Side-chain replacements in an antibody Fv against ATP synthase epsilon chain

The target is the ATP synthase epsilon chain of Marinobacter nauticus: MAMTVHCDVVSAEEKIYSGLVEMLIATGTEGELGIQYGHAPLLSELKPGAVRIIKQGGSEEILYVSGGYLEVQPNLVTLMADTAVRAKDVDEAAALEAQKQAEKALANKTGEFEYSRAAAELAEAAAQLRTIQKLRKHLR

The starting Fv, with heavy (HC) and light (LC) chains each numbered sequentially: VH: QVQLVQSGAEVKKPGASVKVSCKAFGYTFTRSPLHWVRQAPGQGLEWVGWIYPKIGYTNYAQKFQGRVTMTRDTSISTAYMELSRLRSDDTAVYYCARINNKHNILDIWGQGTMVTVSS VL: DIQMTQSPSSVSASVGDRVTIACRASESIGNYLNWYQQRPGKAPQLLIYAASNLHSGVPSRFSGSGSGTDFTLTINSLQPEDFATYYCQQIWIYPWTFGGGTKLEIK

Predicted starting complex, target first:
Amino acid sequence: MAMTVHCDVVSAEEKIYSGLVEMLIATGTEGELGIQYGHAPLLSELKPGAVRIIKQGGSEEILYVSGGYLEVQPNLVTLMADTAVRAKDVDEAAALEAQKQAEKALANKTGEFEYSRAAAELAEAAAQLRTIQKLRKHLR
Amino acid sequence: QVQLVQSGAEVKKPGASVKVSCKAFGYTFTRSPLHWVRQAPGQGLEWVGWIYPKIGYTNYAQKFQGRVTMTRDTSISTAYMELSRLRSDDTAVYYCARINNKHNILDIWGQGTMVTVSS
Amino acid sequence: DIQMTQSPSSVSASVGDRVTIACRASESIGNYLNWYQQRPGKAPQLLIYAASNLHSGVPSRFSGSGSGTDFTLTINSLQPEDFATYYCQQIWIYPWTFGGGTKLEIK
């Protein structure tokens, strides 16, 4: 039986998950983070991306998180999500359309506020699509 | 130009409450937790807790649980710490401090707010 | 809670001296230790993080060492601006706790 750590995933409105996990996998600013029992203290801002919750016994839940903050202590992990949704509830068609619109906007802009906004929209749409991909690989 | 500016000194009687404010300048207030630390006169530093301003999530030292409330108003980039049922041993300078995620450090501190509780 | 014990509680020294301050944790904290300097009437300022790394702008005469439970801050060639109180802090587990401080005085 793998070692577990208590994990809270919270947003402004609710506690999305609270319980023991074998591993939490999240998208940090420098790349993917894998957190297990006894992990040294870590503080990280989160980028848009998948969050994978590997529960006791190995079952997995996959969320999309638009950003947030991850706090790790050896005996407690807290993920503070800006927004979160289960990967199965991400609208792939809407994400593909958002990606196309953001790419179009980037092609028509140079060095402006609209360029920065379009780049952020592209990053979020791409992260949603990658999260759906992860769910599909998980379900095989 | 990153700085934290706190509200002015307060004098309170035992049993009262105090609310200290901390306004952030020069950085994105909502990106990282803001910590509160106090220092009694002639004494060392004591961690009170933190708030993540984006969603209002808080973590308090057990010693203060039930007496401290941390809040924020993101529209004016301001955090608040309220301490209730004040005692004479709550007399201290109260600091807010920003966490820097890169090295897990409190790198920017407010100037401090003296709270005096006198019987 | 992890208790942080500093020694000495105060030290008198002259400009140019080498000063060593000790900090001991009641249980292992790895290298999750910070050092702060506090001048009278001012907020603390970070000197050293992760036991041994100088914060940006801190002079090279400051150094930190140690891991686990025993830590040391060293000031080589003391300067007038170094007369202050020094605190260690553990950030391994909540509540974050500080040492009692070491006051560094002239003479």

Nothing here is measured in the laboratory; all structures and binding effects are computational predictions.

Q: Is the HC P33->L variant expected to bind the target less well than the starting design?

A: No; better binding is expected. In CDR-H1, both proline and leucine rest against target Y69, and the longer, more flexible leucine may fit that aromatic ring better. Hydrogen bonds shift too, which blurs the cause: HC N104 takes over from LC Y32 in bonding to the backbone of target P41, and HC Y52 loses its bond to target D82. This variant becomes the working design.

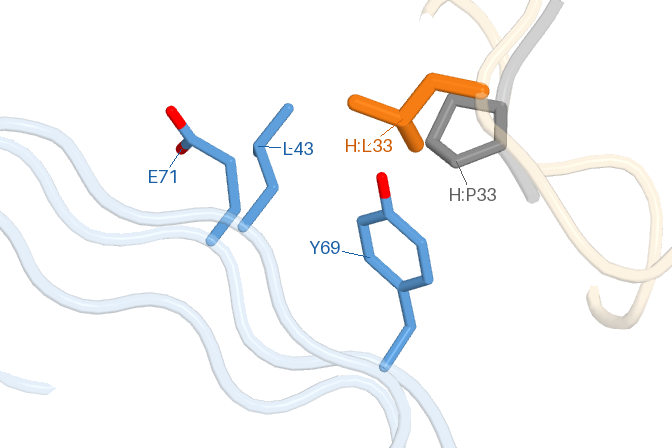
HC P33->L beside target L43, Y69 and E71, with the old side chain gray, the new one orange and target residues blue. These views use one predicted model apiece and draw its polar contacts as dashes; the text counts only contacts that most of the models share.

Q: Is predicted binding impaired by LC Y32->M?

A: Yes, impaired. The CDR-L1 tyrosine covers A40 and P41 in a target loop, whereas methionine reaches only P41. The hydrogen bond from HC N104 to that proline's backbone also disappears. A flexible chain seems a poor substitute for a broad ring on this small nonpolar patch, and tyrosine stays.

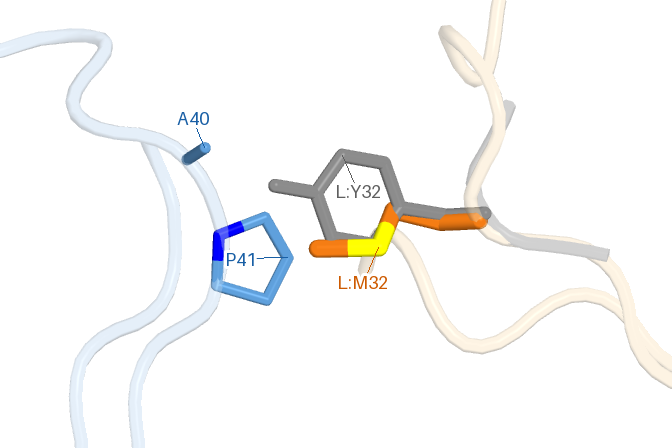
LC Y32->M with target A40 and P41.

Q: Is the HC L33->R variant predicted to be the better binder here?

A: No, predicted far worse. Leucine lies against target Y69, but with arginine the complex cannot be modelled reliably, so there are no new contacts to compare. One plausible reading is that a long, charged side chain is costly to bury at this largely hydrophobic spot. Leucine is retained.

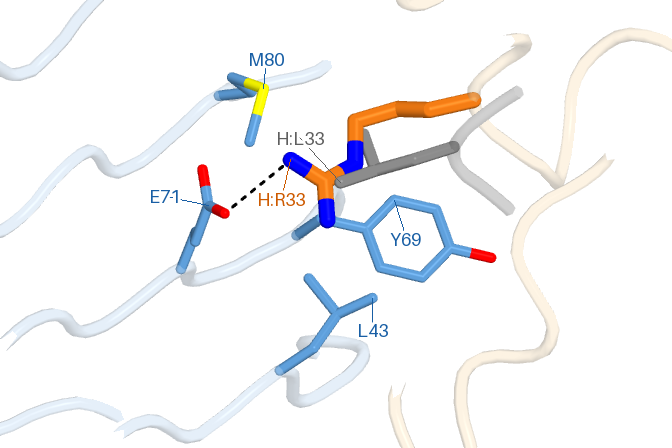
HC L33->R with target L43, Y69, E71 and M80.

Q: Is the LC Y32->F variant expected to bind less well than the working design?

A: No, comparable binding is expected. Phenylalanine keeps the contacts with target A40 and P41, suggesting that the ring matters more than the hydroxyl. HC N104 loses its hydrogen bond to target P41 here too, so that loss alone is unlikely to explain the methionine result. The replacement is not adopted.

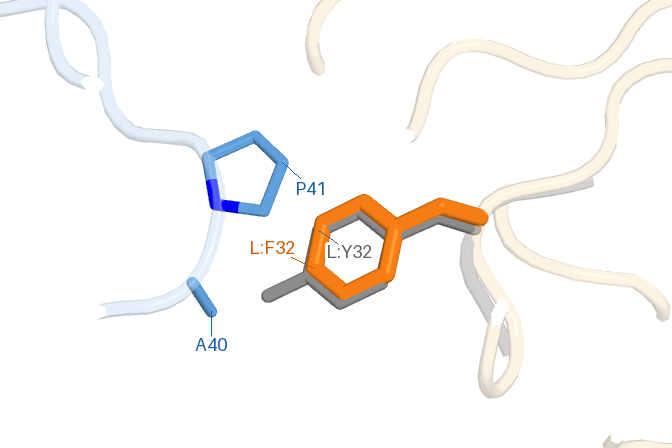
LC Y32->F next to target A40 and P41.

Q: Does LC Y94->R impair modelled binding?

A: Not at all; it is enhanced. The CDR-L3 tyrosine touches target E71 and Q73 and hydrogen-bonds to E71. Arginine touches both as well, forming a salt bridge with E71 and a hydrogen bond to Q73. Elsewhere, HC W50 gains a hydrogen bond to target E71 and HC Y52 regains its bond to target D82, while HC N104 loses its bond to target P41. Pairing a positive charge with the glutamate may help, although shedding the tyrosine ring could also matter. The working design now carries HC L33 and LC R94.

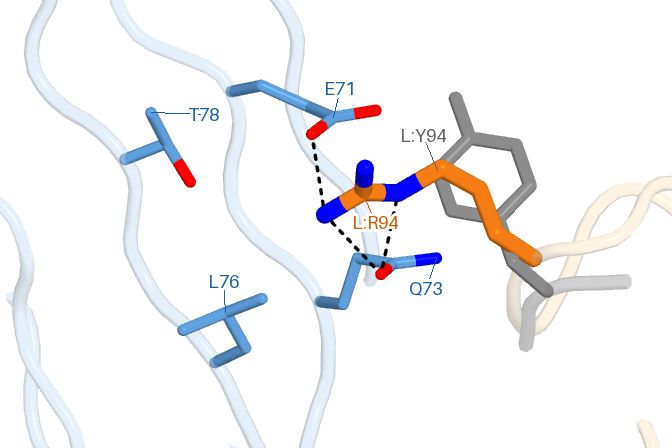
LC Y94->R with target E71, Q73, L76 and T78.

Q: Is the LC R94->T variant predicted to bind better than the working design?

A: No, predicted comparable. The salt bridge to target E71 goes, as does the HC W50 hydrogen bond to it. Threonine instead bonds to target Q73 through both side chain and backbone, and HC I55 picks up contacts with target V10 and D82. These gains may offset the losses, so a charge does not appear essential. Arginine stays.

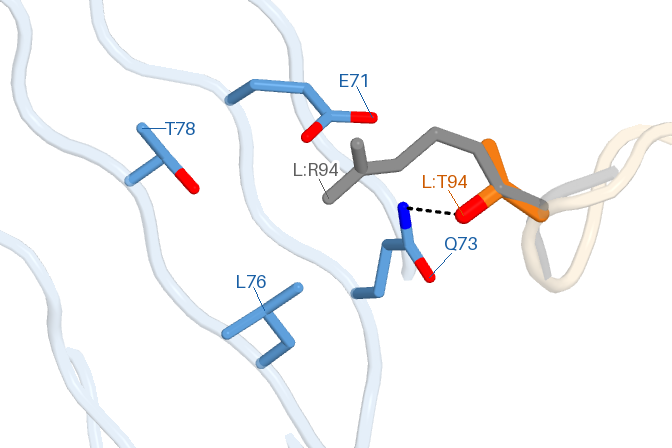
LC R94->T near target E71 and Q73.

Q: Is weaker binding predicted for the HC N101->F variant?

A: No, comparable binding is predicted. The CDR-H3 asparagine touches target L43 and Y69 and hydrogen-bonds to Y69; phenylalanine lies against target E45 instead. Its neighbours adjust: HC L33 shifts from target Y69 to L43, the HC R31 backbone bonds to target Y69, and HC N104 bonds to the backbone of target L43. Meanwhile HC R31 loses its packing against target E45, and HC W50 its bond to target E71. The exchange looks roughly even, and asparagine is kept.

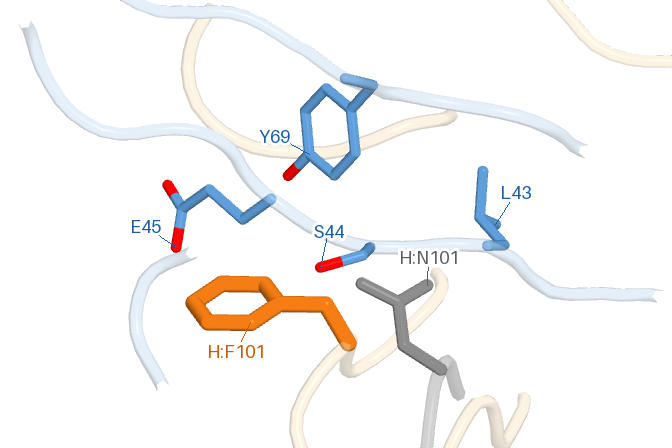
HC N101->F with target L43, S44, E45 and Y69.

Q: Is computed binding impaired by LC R94->N?

A: No, it is preserved. Like threonine, asparagine gives up the salt bridge with target E71 and uses its side chain and backbone to hydrogen-bond to target Q73. LC I93 also comes to touch target N75. A small polar residue again seems able to stand in for arginine, but the working design is unchanged.

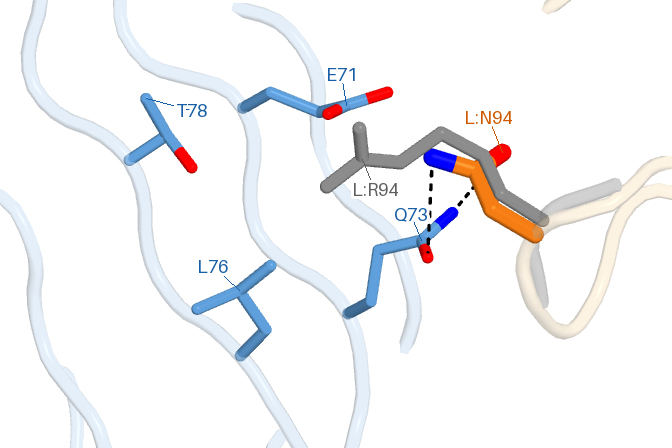
LC R94->N beside target E71 and Q73.

Q: Is the HC I55->L variant predicted to be the better binder?

A: No, predicted worse. In CDR-H2, isoleucine sits against target S11, A12 and M80. Leucine keeps these contacts and adds target A81, and LC I93 reaches target P74. However, the hydrogen bonds from HC Y52 to target D82 and from LC R94 to target Q73 are lost. Moving the side chain's branch point may alter how the antibody seats, so touching more residues need not mean a better fit. Isoleucine remains.

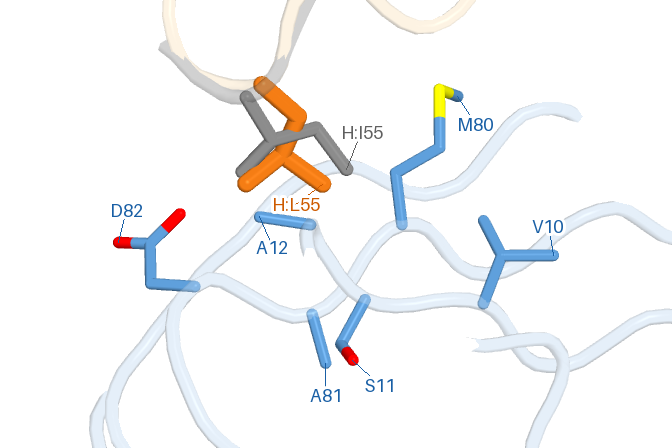
HC I55->L with target S11, A12, M80, A81 and D82.

Q: Is the LC I93->Y variant expected to bind less well than the working design?

A: No, similar binding is expected. This CDR-L3 isoleucine only grazes target Q73 and N75, while tyrosine makes fuller contact with Q73. HC I55 gains contact with target V10, but HC W50 loses its hydrogen bond to target E71. The extra bulk apparently brings no net benefit and is not carried forward.

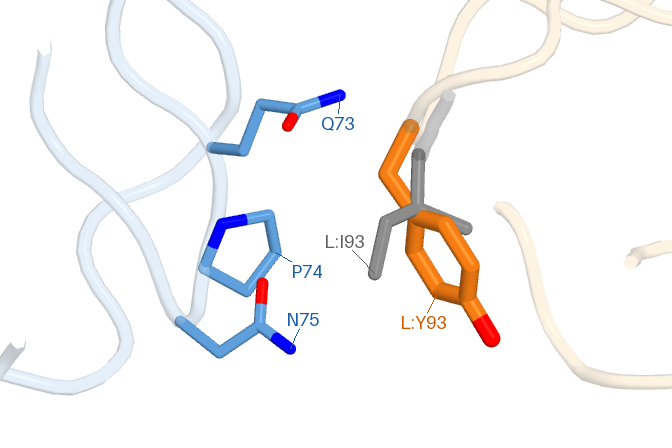
LC I93->Y with target Q73, P74 and N75.

Q: Is predicted binding impaired by HC N104->L?

A: Not at all; it is enhanced. In the working design, this CDR-H3 asparagine touches target L43 and makes no hydrogen bond to the target. Leucine spans both P41 and L43, a nonpolar surface that probably suits a hydrocarbon better than an amide. HC L33 also reaches target L43, and LC I93 settles against target Q73, although LC R94 loses its hydrogen bond there. HC L104 joins HC L33 and LC R94 in the working design.

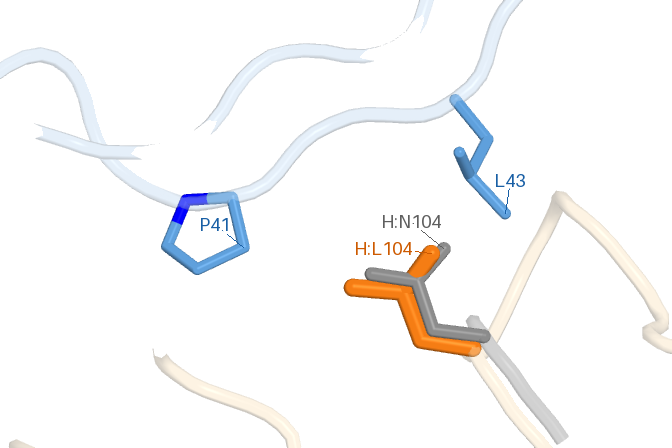
HC N104->L with target P41 and L43.

Q: Is the LC W92->F variant predicted to be the better binder here?

A: No, predicted comparable. Either CDR-L3 ring lies against target P41 and P74, and only the contact of LC I93 with target Q73 is lost. Aromatic faces generally pair well with proline, and the smaller ring seems sufficient. Tryptophan is retained.

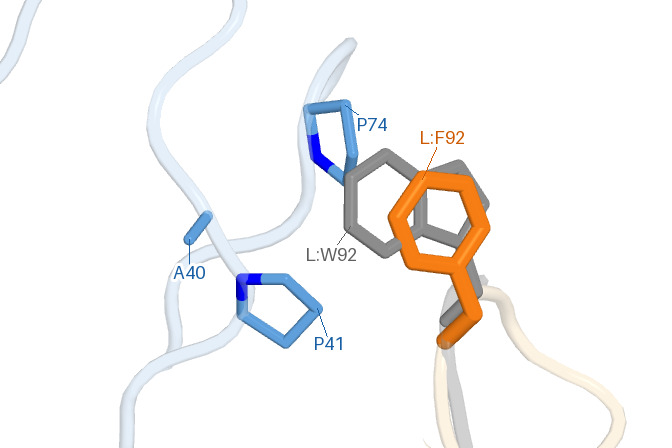
LC W92->F with target A40, P41 and P74.

Q: Is the HC W50->T variant predicted to bind less well than the working design?

A: No, comparable binding is predicted. The CDR-H2 tryptophan touches target E71 and M80 and hydrogen-bonds to E71, whereas threonine makes no lasting target contact. HC I99 and N101 also let go of target L43, and HC R31 loses its packing against target E45. In return, HC Y52 meets target G68 and D82, and the HC R31 backbone bonds to target Y69. This may compensate, though the contacts do not fully explain the tolerance. Tryptophan stays.

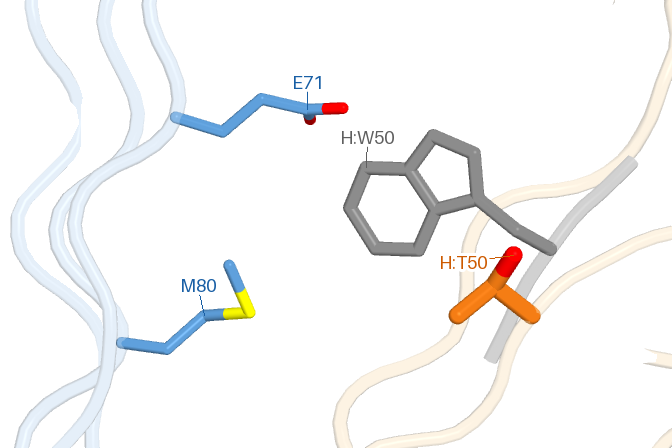
HC W50->T with target E71 and M80.

Q: With LC R94 and HC L104 now in place, does LC Y32->F impair modelled binding?

A: No, it is preserved. Phenylalanine again covers target A40 and P41 as tyrosine does, while LC I93 slips off target Q73. The hydroxyl looks dispensable in this setting too, but the working design keeps tyrosine.

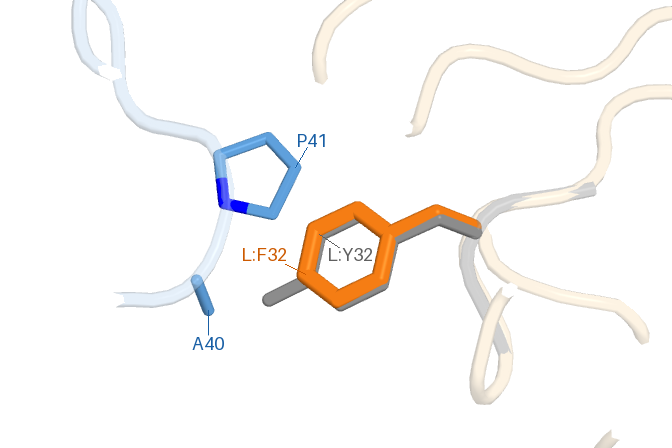
LC Y32->F alongside target A40 and P41.

Q: Is LC R94->T predicted to give the better binder now that HC L104 is present?

A: No, it is predicted to be probably worse. Threonine once more trades the salt bridge with target E71 for hydrogen bonds to target Q73. This time HC L33 also loses target L43 and LC I93 loses target Q73, contacts that arrived with HC L104. A replacement tolerated in one design may thus carry a cost in another. Arginine is kept.

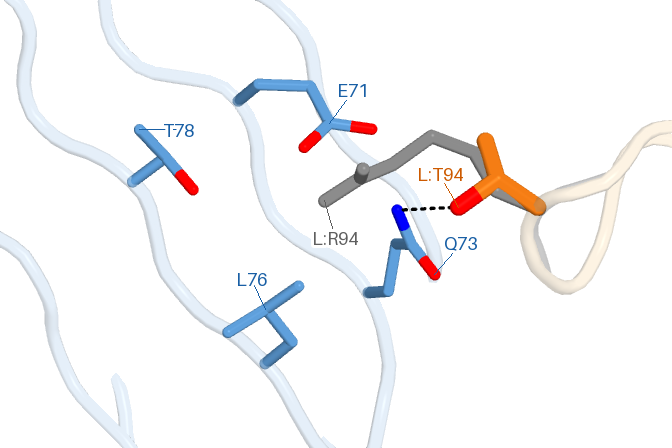
LC R94->T with target E71, Q73, L76 and T78.

Q: Is the LC R94->Y variant, which restores the starting residue, expected to bind less well than the working design?

A: Yes, weaker binding is predicted. Tyrosine still touches target E71 and Q73, but a hydrogen bond replaces the salt bridge to E71. The backbones of LC Y94 and W92 gain bonds to target Q73, while packing is lost between HC R31 and target E45, HC L33 and target L43, and HC W50 and target E71. Since small neutral residues are tolerated earlier, the rigid ring may be a liability in addition to the missing charge. Arginine remains.

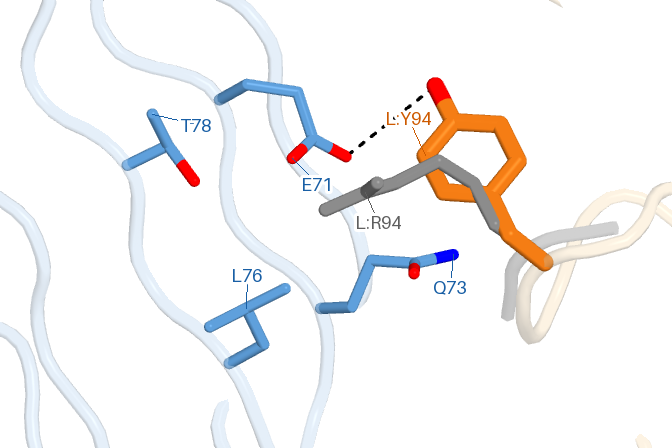
LC R94->Y near target E71 and Q73.

The best design overall combines HC P33->L, HC N104->L and LC Y94->R, and is predicted to bind far better than the start, with a confidently modelled interface. Its sequence is: VH: QVQLVQSGAEVKKPGASVKVSCKAFGYTFTRSLLHWVRQAPGQGLEWVGWIYPKIGYTNYAQKFQGRVTMTRDTSISTAYMELSRLRSDDTAVYYCARINNKHLILDIWGQGTMVTVSS VL: DIQMTQSPSSVSASVGDRVTIACRASESIGNYLNWYQQRPGKAPQLLIYAASNLHSGVPSRFSGSGSGTDFTLTINSLQPEDFATYYCQQIWIRPWTFGGGTKLEIK

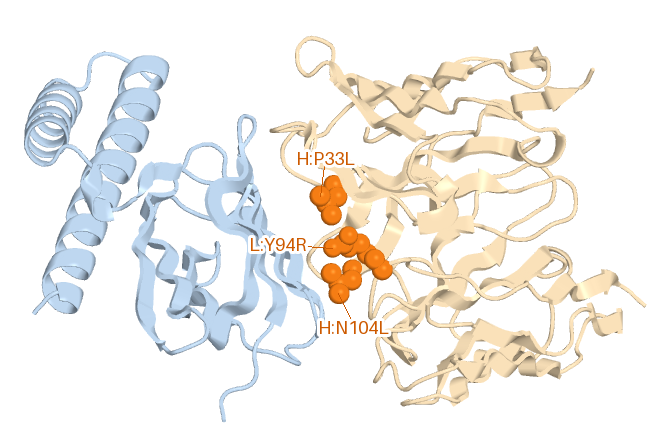
The whole final complex, with the target pale blue, the binder pale orange and the side chains that differ from the start as orange spheres.

Against this target, the predictions favor nonpolar coverage of target P41, L43 and Y69, supplied by leucines at HC 33 and 104. They favor an aromatic ring at LC 32 over target A40 and P41, and accept tryptophan or phenylalanine at LC 92 against target P41 and P74. Isoleucine is preferred at HC 55, against target S11, A12 and M80. At LC 94, arginine facing target E71 is the most dependable choice, with small polar residues matching it in the design that lacks HC L104.

The modelled interface also includes HC Y52 and Y57 around target M80 and a salt bridge from HC R31 to target E45, although no variant tests these positions. HC 50, HC 101 and LC 93 each tolerate the replacement tried without predicted gain. The predictions argue against methionine at LC 32, leucine at HC 55, tyrosine at LC 94 and, most strongly, arginine at HC 33.